The binder, an antibody Fv, covers a surface made of an N-terminal loop, a patch of beta strands and a helix. That surface belongs to a replication protein A OB domain-containing protein from Cloeon dipterum.

Target: MDILCVRTLGENLKSLVGRNVVLMGFVQSVHSSNSSINLRTTDQIIVNVTFPDSLPDAPTGYIQVWGSVENQCTVNAEDYWQFTSEQPFDEKSYNGAVQAMTSLKDYIHSPQS

Starting design: VH: EVQLVESGGGLVQPGGSLRLSCATSGYTNGIYFIHWMRQAPGKGLEWVAGIAMRSGISSHNQRFMDRFTISVDKSTSTAYMQMNSLRAEDTAVYYCARSEMGLFVFDGIYFQVWGQGTLVTVSS VL: DIQMTQSPSSLSASVGDRVTITCRASQDIGYNLNWYQQKPGKAPKLLIYYADFLESGVPSRFSGSGSGTDYTLTISSLQPEDFATYYCQQSDSTPLTFGQGTKVEIK

The predicted pose of the binder on its target:
Amino acid sequence: MDILCVRTLGENLKSLVGRNVVLMGFVQSVHSSNSSINLRTTDQIIVNVTFPDSLPDAPTGYIQVWGSVENQCTVNAEDYWQFTSEQPFDEKSYNGAVQAMTSLKDYIHSPQS
Amino acid sequence: EVQLVESGGGLVQPGGSLRLSCATSGYTNGIYFIHWMRQAPGKGLEWVAGIAMRSGISSHNQRFMDRFTISVDKSTSTAYMQMNSLRAEDTAVYYCARSEMGLFVFDGIYFQVWGQGTLVTVSS
Amino acid sequence: DIQMTQSPSSLSASVGDRVTITCRASQDIGYNLNWYQQKPGKAPKLLIYYADFLESGVPSRFSGSGSGTDYTLTISSLQPEDFATYYCQQSDSTPLTFGQGTKVEIK
């Protein structure tokens, strides 16, 4: 697995099979003790996230995962970071920013580029 | 405050080995990586390798991977680079630097924090 | 590997001059381009990331621009503390690669 990745939304996973991604979502459920969760992405896709080892503590709330896309609803994660902000996570603003970076790079870049 | 401290440099004969260390301290806001760069005297910068500190997943410049390997000790937050079969052209200042996957939308690899560097001299 | 070619290799300039340094990638790197400043005996310091975002604490006289294969660092009014070597670096693919550097000297 390469250290290079692309930040994406749940809706784009189908086109990213085999790629390394960063994916943000809310932990909906934690499955078996050996490391699987259901993540509700910020764009409301349910994704199964698997980890190579059992997690020492069950993650909660919003997390971002770094991993490879197995299929449109499965990510094999190497790591995650649990969001601990006191403010509510603004999914709409986050999704808008990711879509802009993914689809409109030249547009959001300086007009004088 | 994030700080990086390299150590392990010194004078070594051709064919010798050294292990460089990069001790990390301070706060982090995400998944982070330690990278090794080198700079021969009066020359430019060259990326050698990078490693994810928690997972140990690494990426290598193919030019070095037969002789240089990187690793992490998670318990001490220290990254290592083992350099074997050293040659005169490996004489350089070796820097470690940090990149991270924060909560920012763009996740390009850029090095906000660098150590001060450790000098490796390979001389007969 | 993506080759990064900087121009010029060196330049002489006076305080107050506008300085432009270019960086050309051997392929499209999609804004994955960073700029660093390095003074003798010191580690590099990040100036610009993702082609044109200014790092915190970096003076606004520094700016980045470009797209595709061609990128530019501009210093709008050179100050005494800006005499240094400047490097570009791509992060579109591994191995990560740097330009050969541009030395900015006092005229």

All structures and outcomes here come from computation, not experiment. Binder residues are marked heavy or light and numbered sequentially along each chain, not by an antibody scheme. Each mutant is built on, and compared with, the best design so far, the incumbent.

## Mutant 1

Problem: In CDR-H1, heavy N29 grazes target W81, and heavy I31 packs against target W66, D79 and Y80. Tell me whether heavy N29L with I31H gains or loses affinity.

Solution: It is predicted to lose heavily, and no reliable pose emerges. Polar histidine may suit that aromatic patch poorly, though either edit could be responsible.

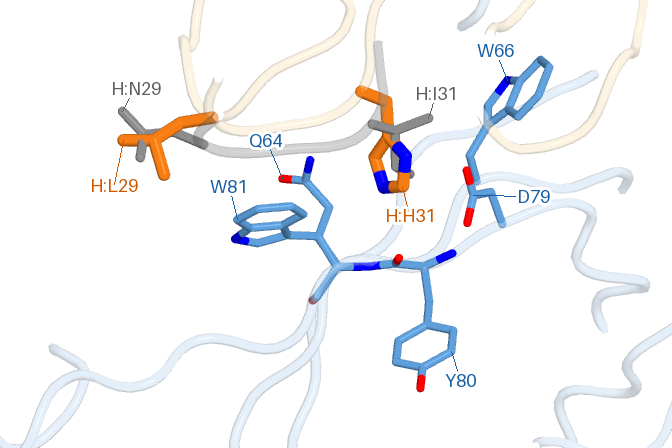
Heavy I31H and N29L near target W66, D79, Y80 and W81, with old side chains gray, new ones orange and target residues blue. Dashes in these pictures mark polar contacts in a single prediction; some don't hold up in repeat predictions, and the text doesn't count them.

## Mutant 2

Problem: Heavy F33 rests on target I3 and W66, and light Y50 on target M101. Would heavy F33L with light Y50F be affinity-maturing?

Solution: No, predicted affinity stays about flat. The leucine keeps only I3, and the phenylalanine merely brushes target L104. New contacts, including light Y31 against L104, may compensate.

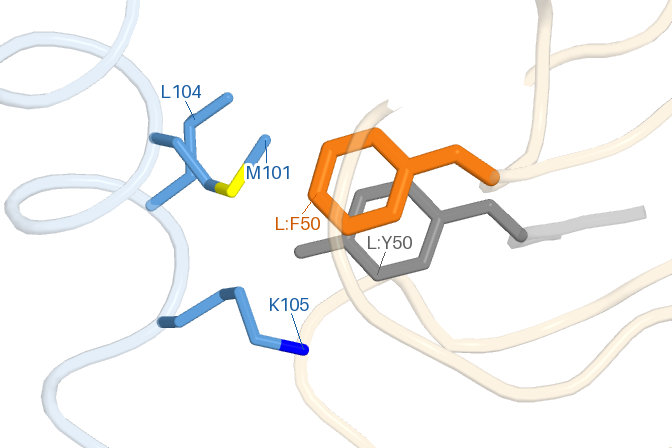
Light Y50F beside target M101, L104 and K105.

## Mutant 3

Problem: Heavy G30 skims target W81, heavy S55 skims target W66, E78 and D79, and heavy I57 packs on target M1, W66 and E78. How would you describe the impact of heavy G30M, S55R and I57Y?

Solution: Negligible, the prediction says. The arginine forms a salt bridge with target D53, and the tyrosine hydrogen-bonds to the target's N-terminal backbone. Heavy G102 loses its bond to target Q64, perhaps cancelling these additions.

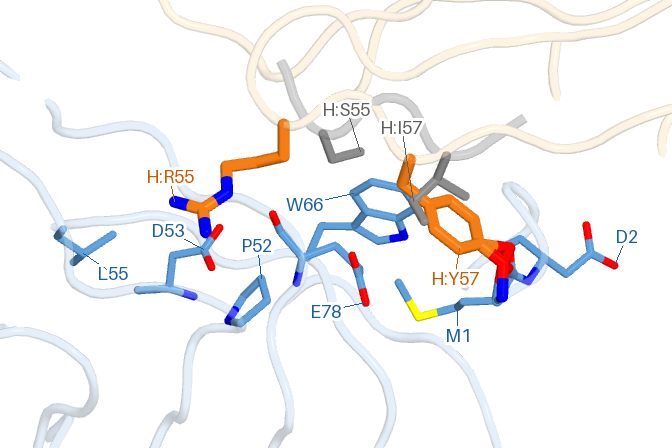
Heavy I57Y and S55R among target M1, D2, D53, W66 and E78.

## Mutant 4

Problem: Heavy G30 and I57 sit as before, and heavy F106 leans on target M101. Does combining heavy G30R, I57S and F106P gain or lose affinity?

Solution: It gains predicted affinity and becomes the incumbent. The arginine packs on target W81, while the proline hardly reaches M101. Heavy S57 and S55 both hydrogen-bond to target E78, whose carboxylate plausibly prefers hydroxyls to hydrocarbon, though no edit is tested alone.

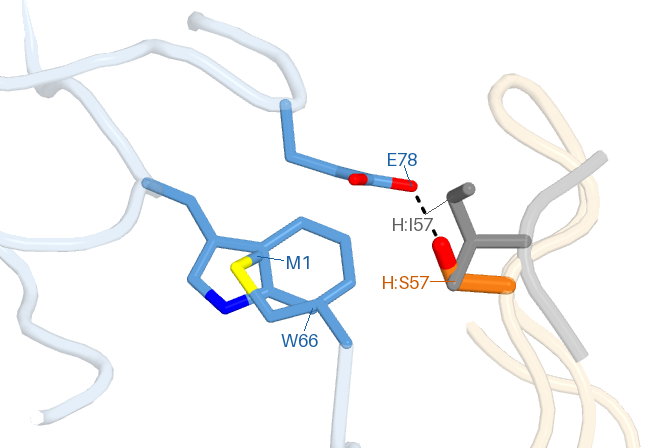
Heavy I57S with target M1, W66 and E78.

## Mutant 5

Problem: In CDR-H2, heavy A52 touches target W66, heavy S57 meets target M1 and E78, and heavy S59 touches target I3. Would heavy A52F, S57V and S59V mature affinity?

Solution: No, predicted affinity erodes sharply, and the complex cannot be modelled confidently. Valine cannot hydrogen-bond to E78, and phenylalanine may crowd W66.

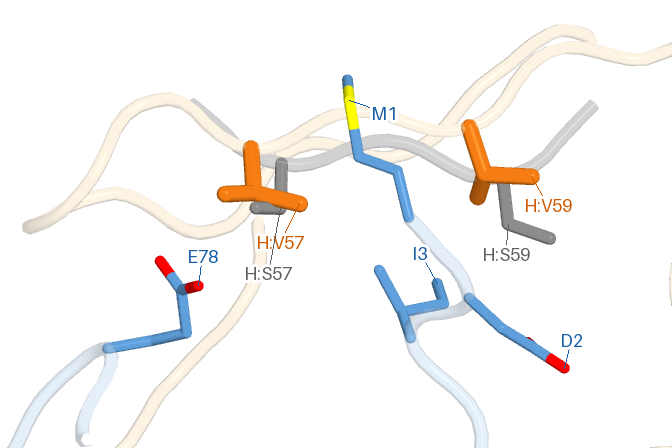
Heavy S57V and S59V near target M1, D2, I3 and E78.

## Mutant 6

Problem: Heavy S57 bonds to target E78. Heavy L103 packs on target W81 and F83, its backbone bonding to target R7. What impact do heavy S57F and L103P have?

Solution: Strongly negative, by prediction. The phenylalanine packs widely but forfeits the E78 bond, and the proline loses leucine's hold. Since tyrosine was tolerated at heavy 57, a proline distorting CDR-H3 is the likelier cause.

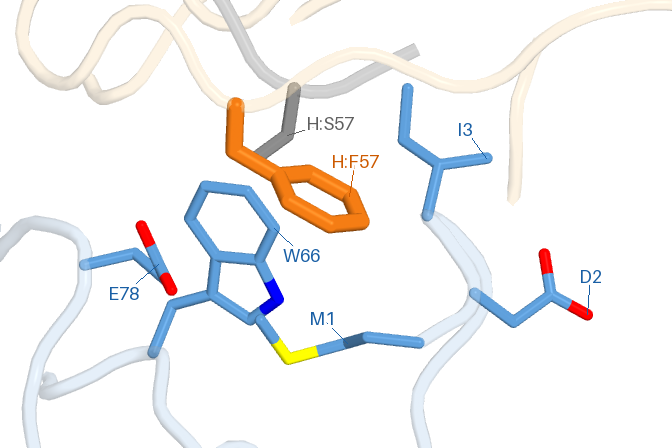
Heavy S57F against target M1, D2, I3, W66 and E78.

## Mutant 7

Problem: Heavy S59 touches target I3, heavy G102 makes backbone hydrogen bonds to target R7 and Q64, and light D92 grazes target L4. Tell me whether heavy S59L and G102I with light D92E gain or lose affinity.

Solution: The predicted loss is large. The leucine and glutamate keep the old contacts, but heavy 102 and 103 both lose their backbone bonds. This turn probably needs glycine's compactness and flexibility.

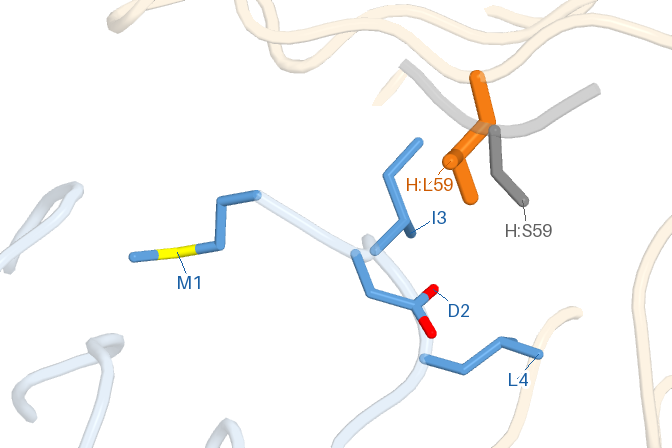
Heavy S59L beside target M1, D2, I3 and L4.

## Mutant 8

Problem: In CDR-H3, heavy S99 has no lasting target contact, and heavy V105 rests on target A97 and M101. Would heavy S99T with V105P be affinity-maturing?

Solution: Yes, predicted affinity matures, and both edits join the incumbent. The proline adds packing on target R7 and V98, and may stiffen the loop against the helix. The threonine stays off the target, so any contribution is presumably indirect.

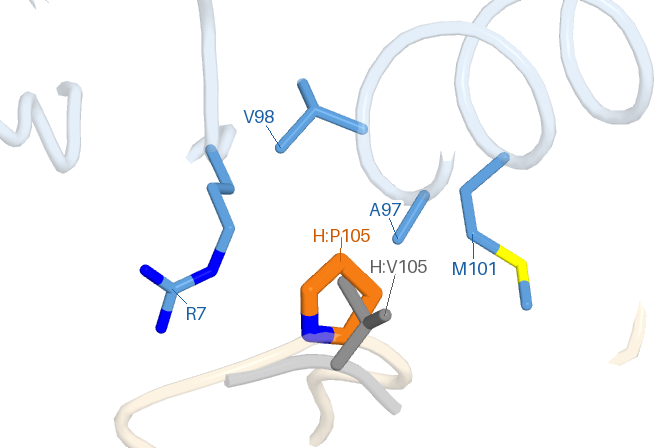
Heavy V105P against target R7, A97, V98 and M101.

## Mutant 9

Problem: Heavy S55 hydrogen-bonds to target E78, and heavy M101 packs on target V22 and W66. How would you describe the impact of heavy S55D with M101E?

Solution: Very negative in the model, which finds no trustworthy pose. Aspartate likely repels E78, and glutamate would bury a charge on a hydrophobic patch.

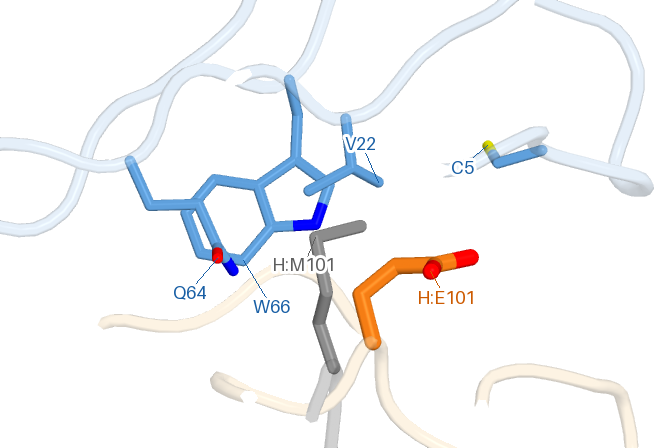
Heavy M101E near target C5, V22, Q64 and W66.

## Mutant 10

Problem: Heavy S58 brushes target M1 and I3, and light G30 brushes target I108 and H109. Does heavy S58D with light G30A gain or lose affinity?

Solution: Neither; predicted affinity is essentially unchanged. The new residues make no persistent contact, suggesting that both positions are peripheral.

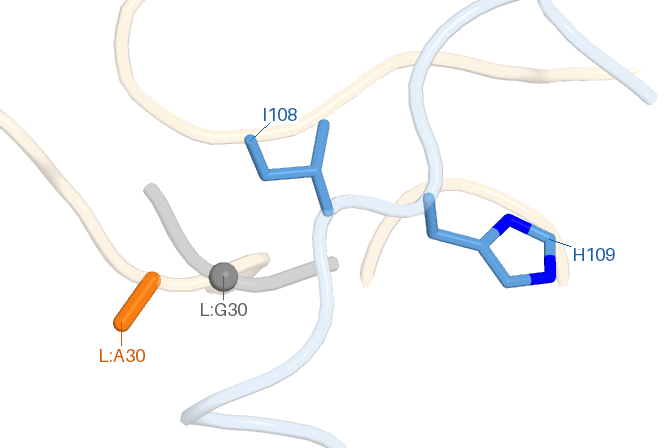
Light G30A near target I108 and H109.

## Mutant 11

Problem: Heavy N29 packs on and hydrogen-bonds to target W81, and heavy F104 lies against target S93, Y94 and A97. Would heavy N29D with F104Y mature affinity?

Solution: Yes, the prediction improves, making this the incumbent. The aspartate keeps its packing and side-chain bond to W81, and the tyrosine settles against target F89 and Y94, perhaps a better aromatic fit. Heavy S59 also gains a hydrogen bond to target D2.

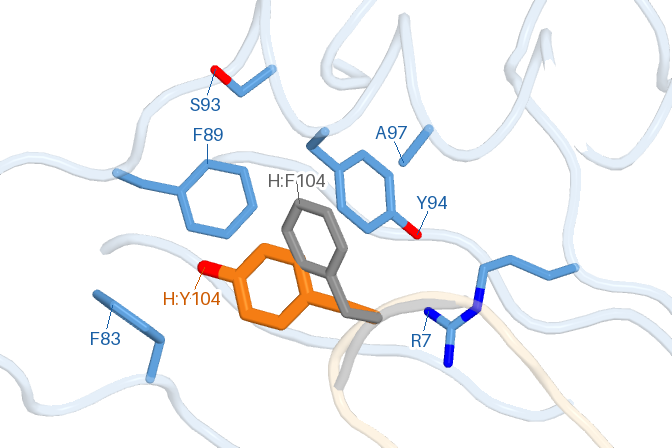
Heavy F104Y among target F89, S93, Y94 and A97.

## Mutant 12

Problem: Heavy S59 now engages target D2 and I3, while light S93 skims target L4. What impact does heavy S59L with light S93D have?

Solution: Negative, as computed. The aspartate still skims L4, and the leucine keeps I3 but cannot bond to D2, a plausible cost. Mutant 7 also carried S59L, so both results point away from leucine here without isolating it.

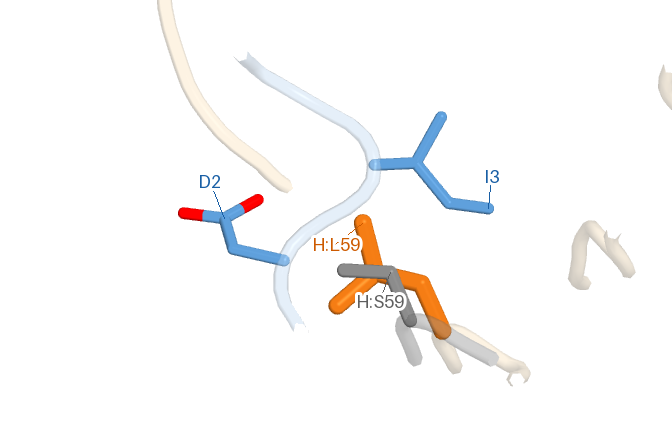
Heavy S59L beside target D2 and I3.

## Mutant 13

Problem: Heavy I31 and F33 both pack on target W66, the first also on target D79 and Y80, the second on target I3. Tell me whether heavy I31Y with F33N gains or loses affinity.

Solution: It loses a great deal of predicted affinity. The tyrosine trades Y80 for target W81, the asparagine scarcely reaches I3, and heavy D29, R30 and A52 lose contacts. Leucine was tolerated at heavy 33, so polarity there or bulk at heavy 31 may be the trouble.

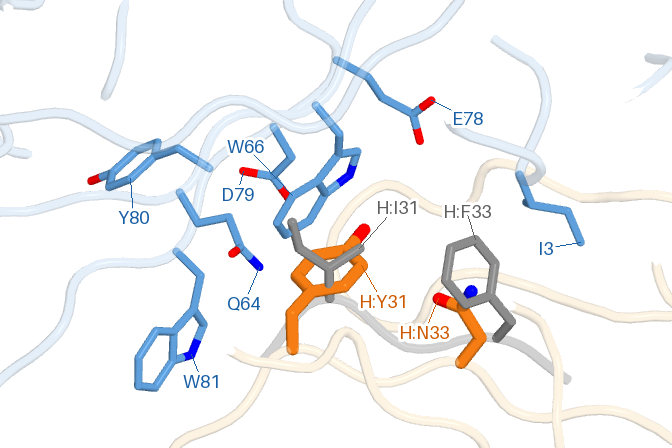
Heavy I31Y and F33N around target I3, W66, D79, Y80 and W81.

## Mutant 14

Problem: Light Y50 packs on target M101, and light D92 now hydrogen-bonds to target H109. Would light Y50M with D92S be affinity-maturing?

Solution: No, modelled affinity erodes. Both contacts vanish, as does the bond from heavy S59 to target D2. Mutant 2 tolerated losing the M101 packing, so the hydrogen bonds may matter more.

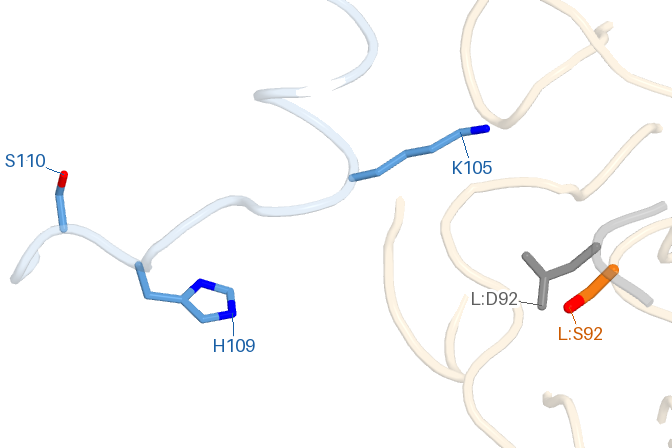
Light D92S near target K105, H109 and S110.

## Mutant 15

Problem: Heavy S58 grazes target M1 and I3, and light G30 now grazes target K105. How would you describe the impact of heavy S58G with light G30H?

Solution: Negligible, according to the prediction. The histidine packs on target H109, but contact at this rim apparently adds little.

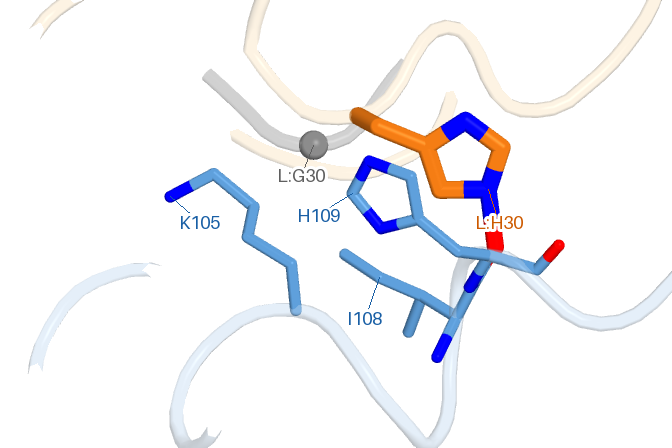
Light G30H with target K105, I108 and H109.

## Mutant 16

Problem: Heavy G50 just reaches target I3, and heavy Y104 packs on target F89 and Y94. Does heavy G50E with Y104S gain or lose affinity?

Solution: It loses predicted affinity. The serine gives up the aromatic packing, while the glutamate presses on I3 and may displace heavy S59, which loses its contacts.

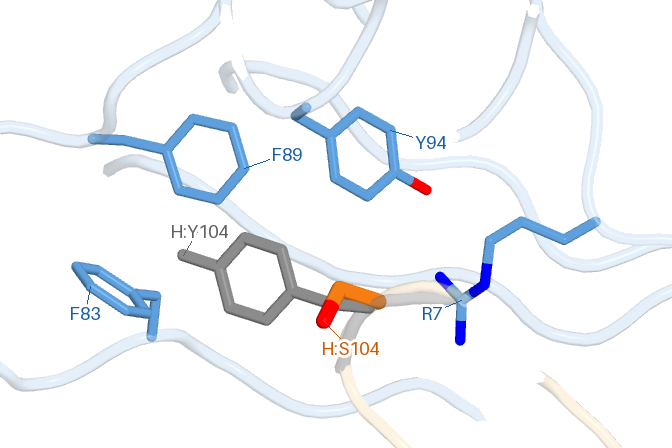
Heavy Y104S near target R7, F83, F89 and Y94.

## What the target wants

Mutant 11 is the overall best, with a confidently modelled interface and predicted binding far better than the start. It carries heavy N29D, G30R, I57S, S99T, F104Y, V105P and F106P.

Final design: VH: EVQLVESGGGLVQPGGSLRLSCATSGYTDRIYFIHWMRQAPGKGLEWVAGIAMRSGSSSHNQRFMDRFTISVDKSTSTAYMQMNSLRAEDTAVYYCARTEMGLYPPDGIYFQVWGQGTLVTVSS VL: DIQMTQSPSSLSASVGDRVTITCRASQDIGYNLNWYQQKPGKAPKLLIYYADFLESGVPSRFSGSGSGTDYTLTISSLQPEDFATYYCQQSDSTPLTFGQGTKVEIK

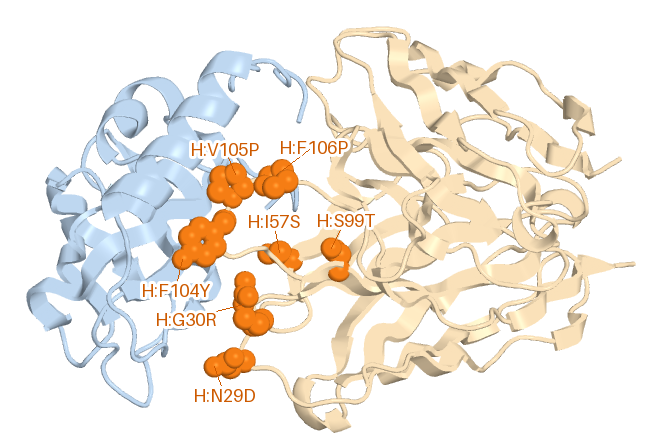
The final complex, target pale blue and binder pale orange, with changed side chains as orange spheres.

Because edits came in groups, individual preferences remain inferences. The predictions favor hydrophobic residues at heavy 31, 33 and 101 around target W66, with a small one at heavy 52. They favor serines at heavy 55, 57 and 59 facing acidic target E78 and D2, and aspartate and arginine at heavy 29 and 30 against target W81.

In CDR-H3, they favor heavy G102 and L103 for backbone bonds to target R7, followed by an aromatic and prolines along the helix. The favored design also keeps salt bridges from heavy R54 to target D79 and heavy D107 to target R7, and the bond from light D92 to target H109. Heavy 58 and light 30 appear tolerant.

The predictions argue against acids at heavy 55 or 101, bulk at heavy 52, 59 or 102, proline at heavy 103, and small polar replacements for the rings at heavy 33 and 104.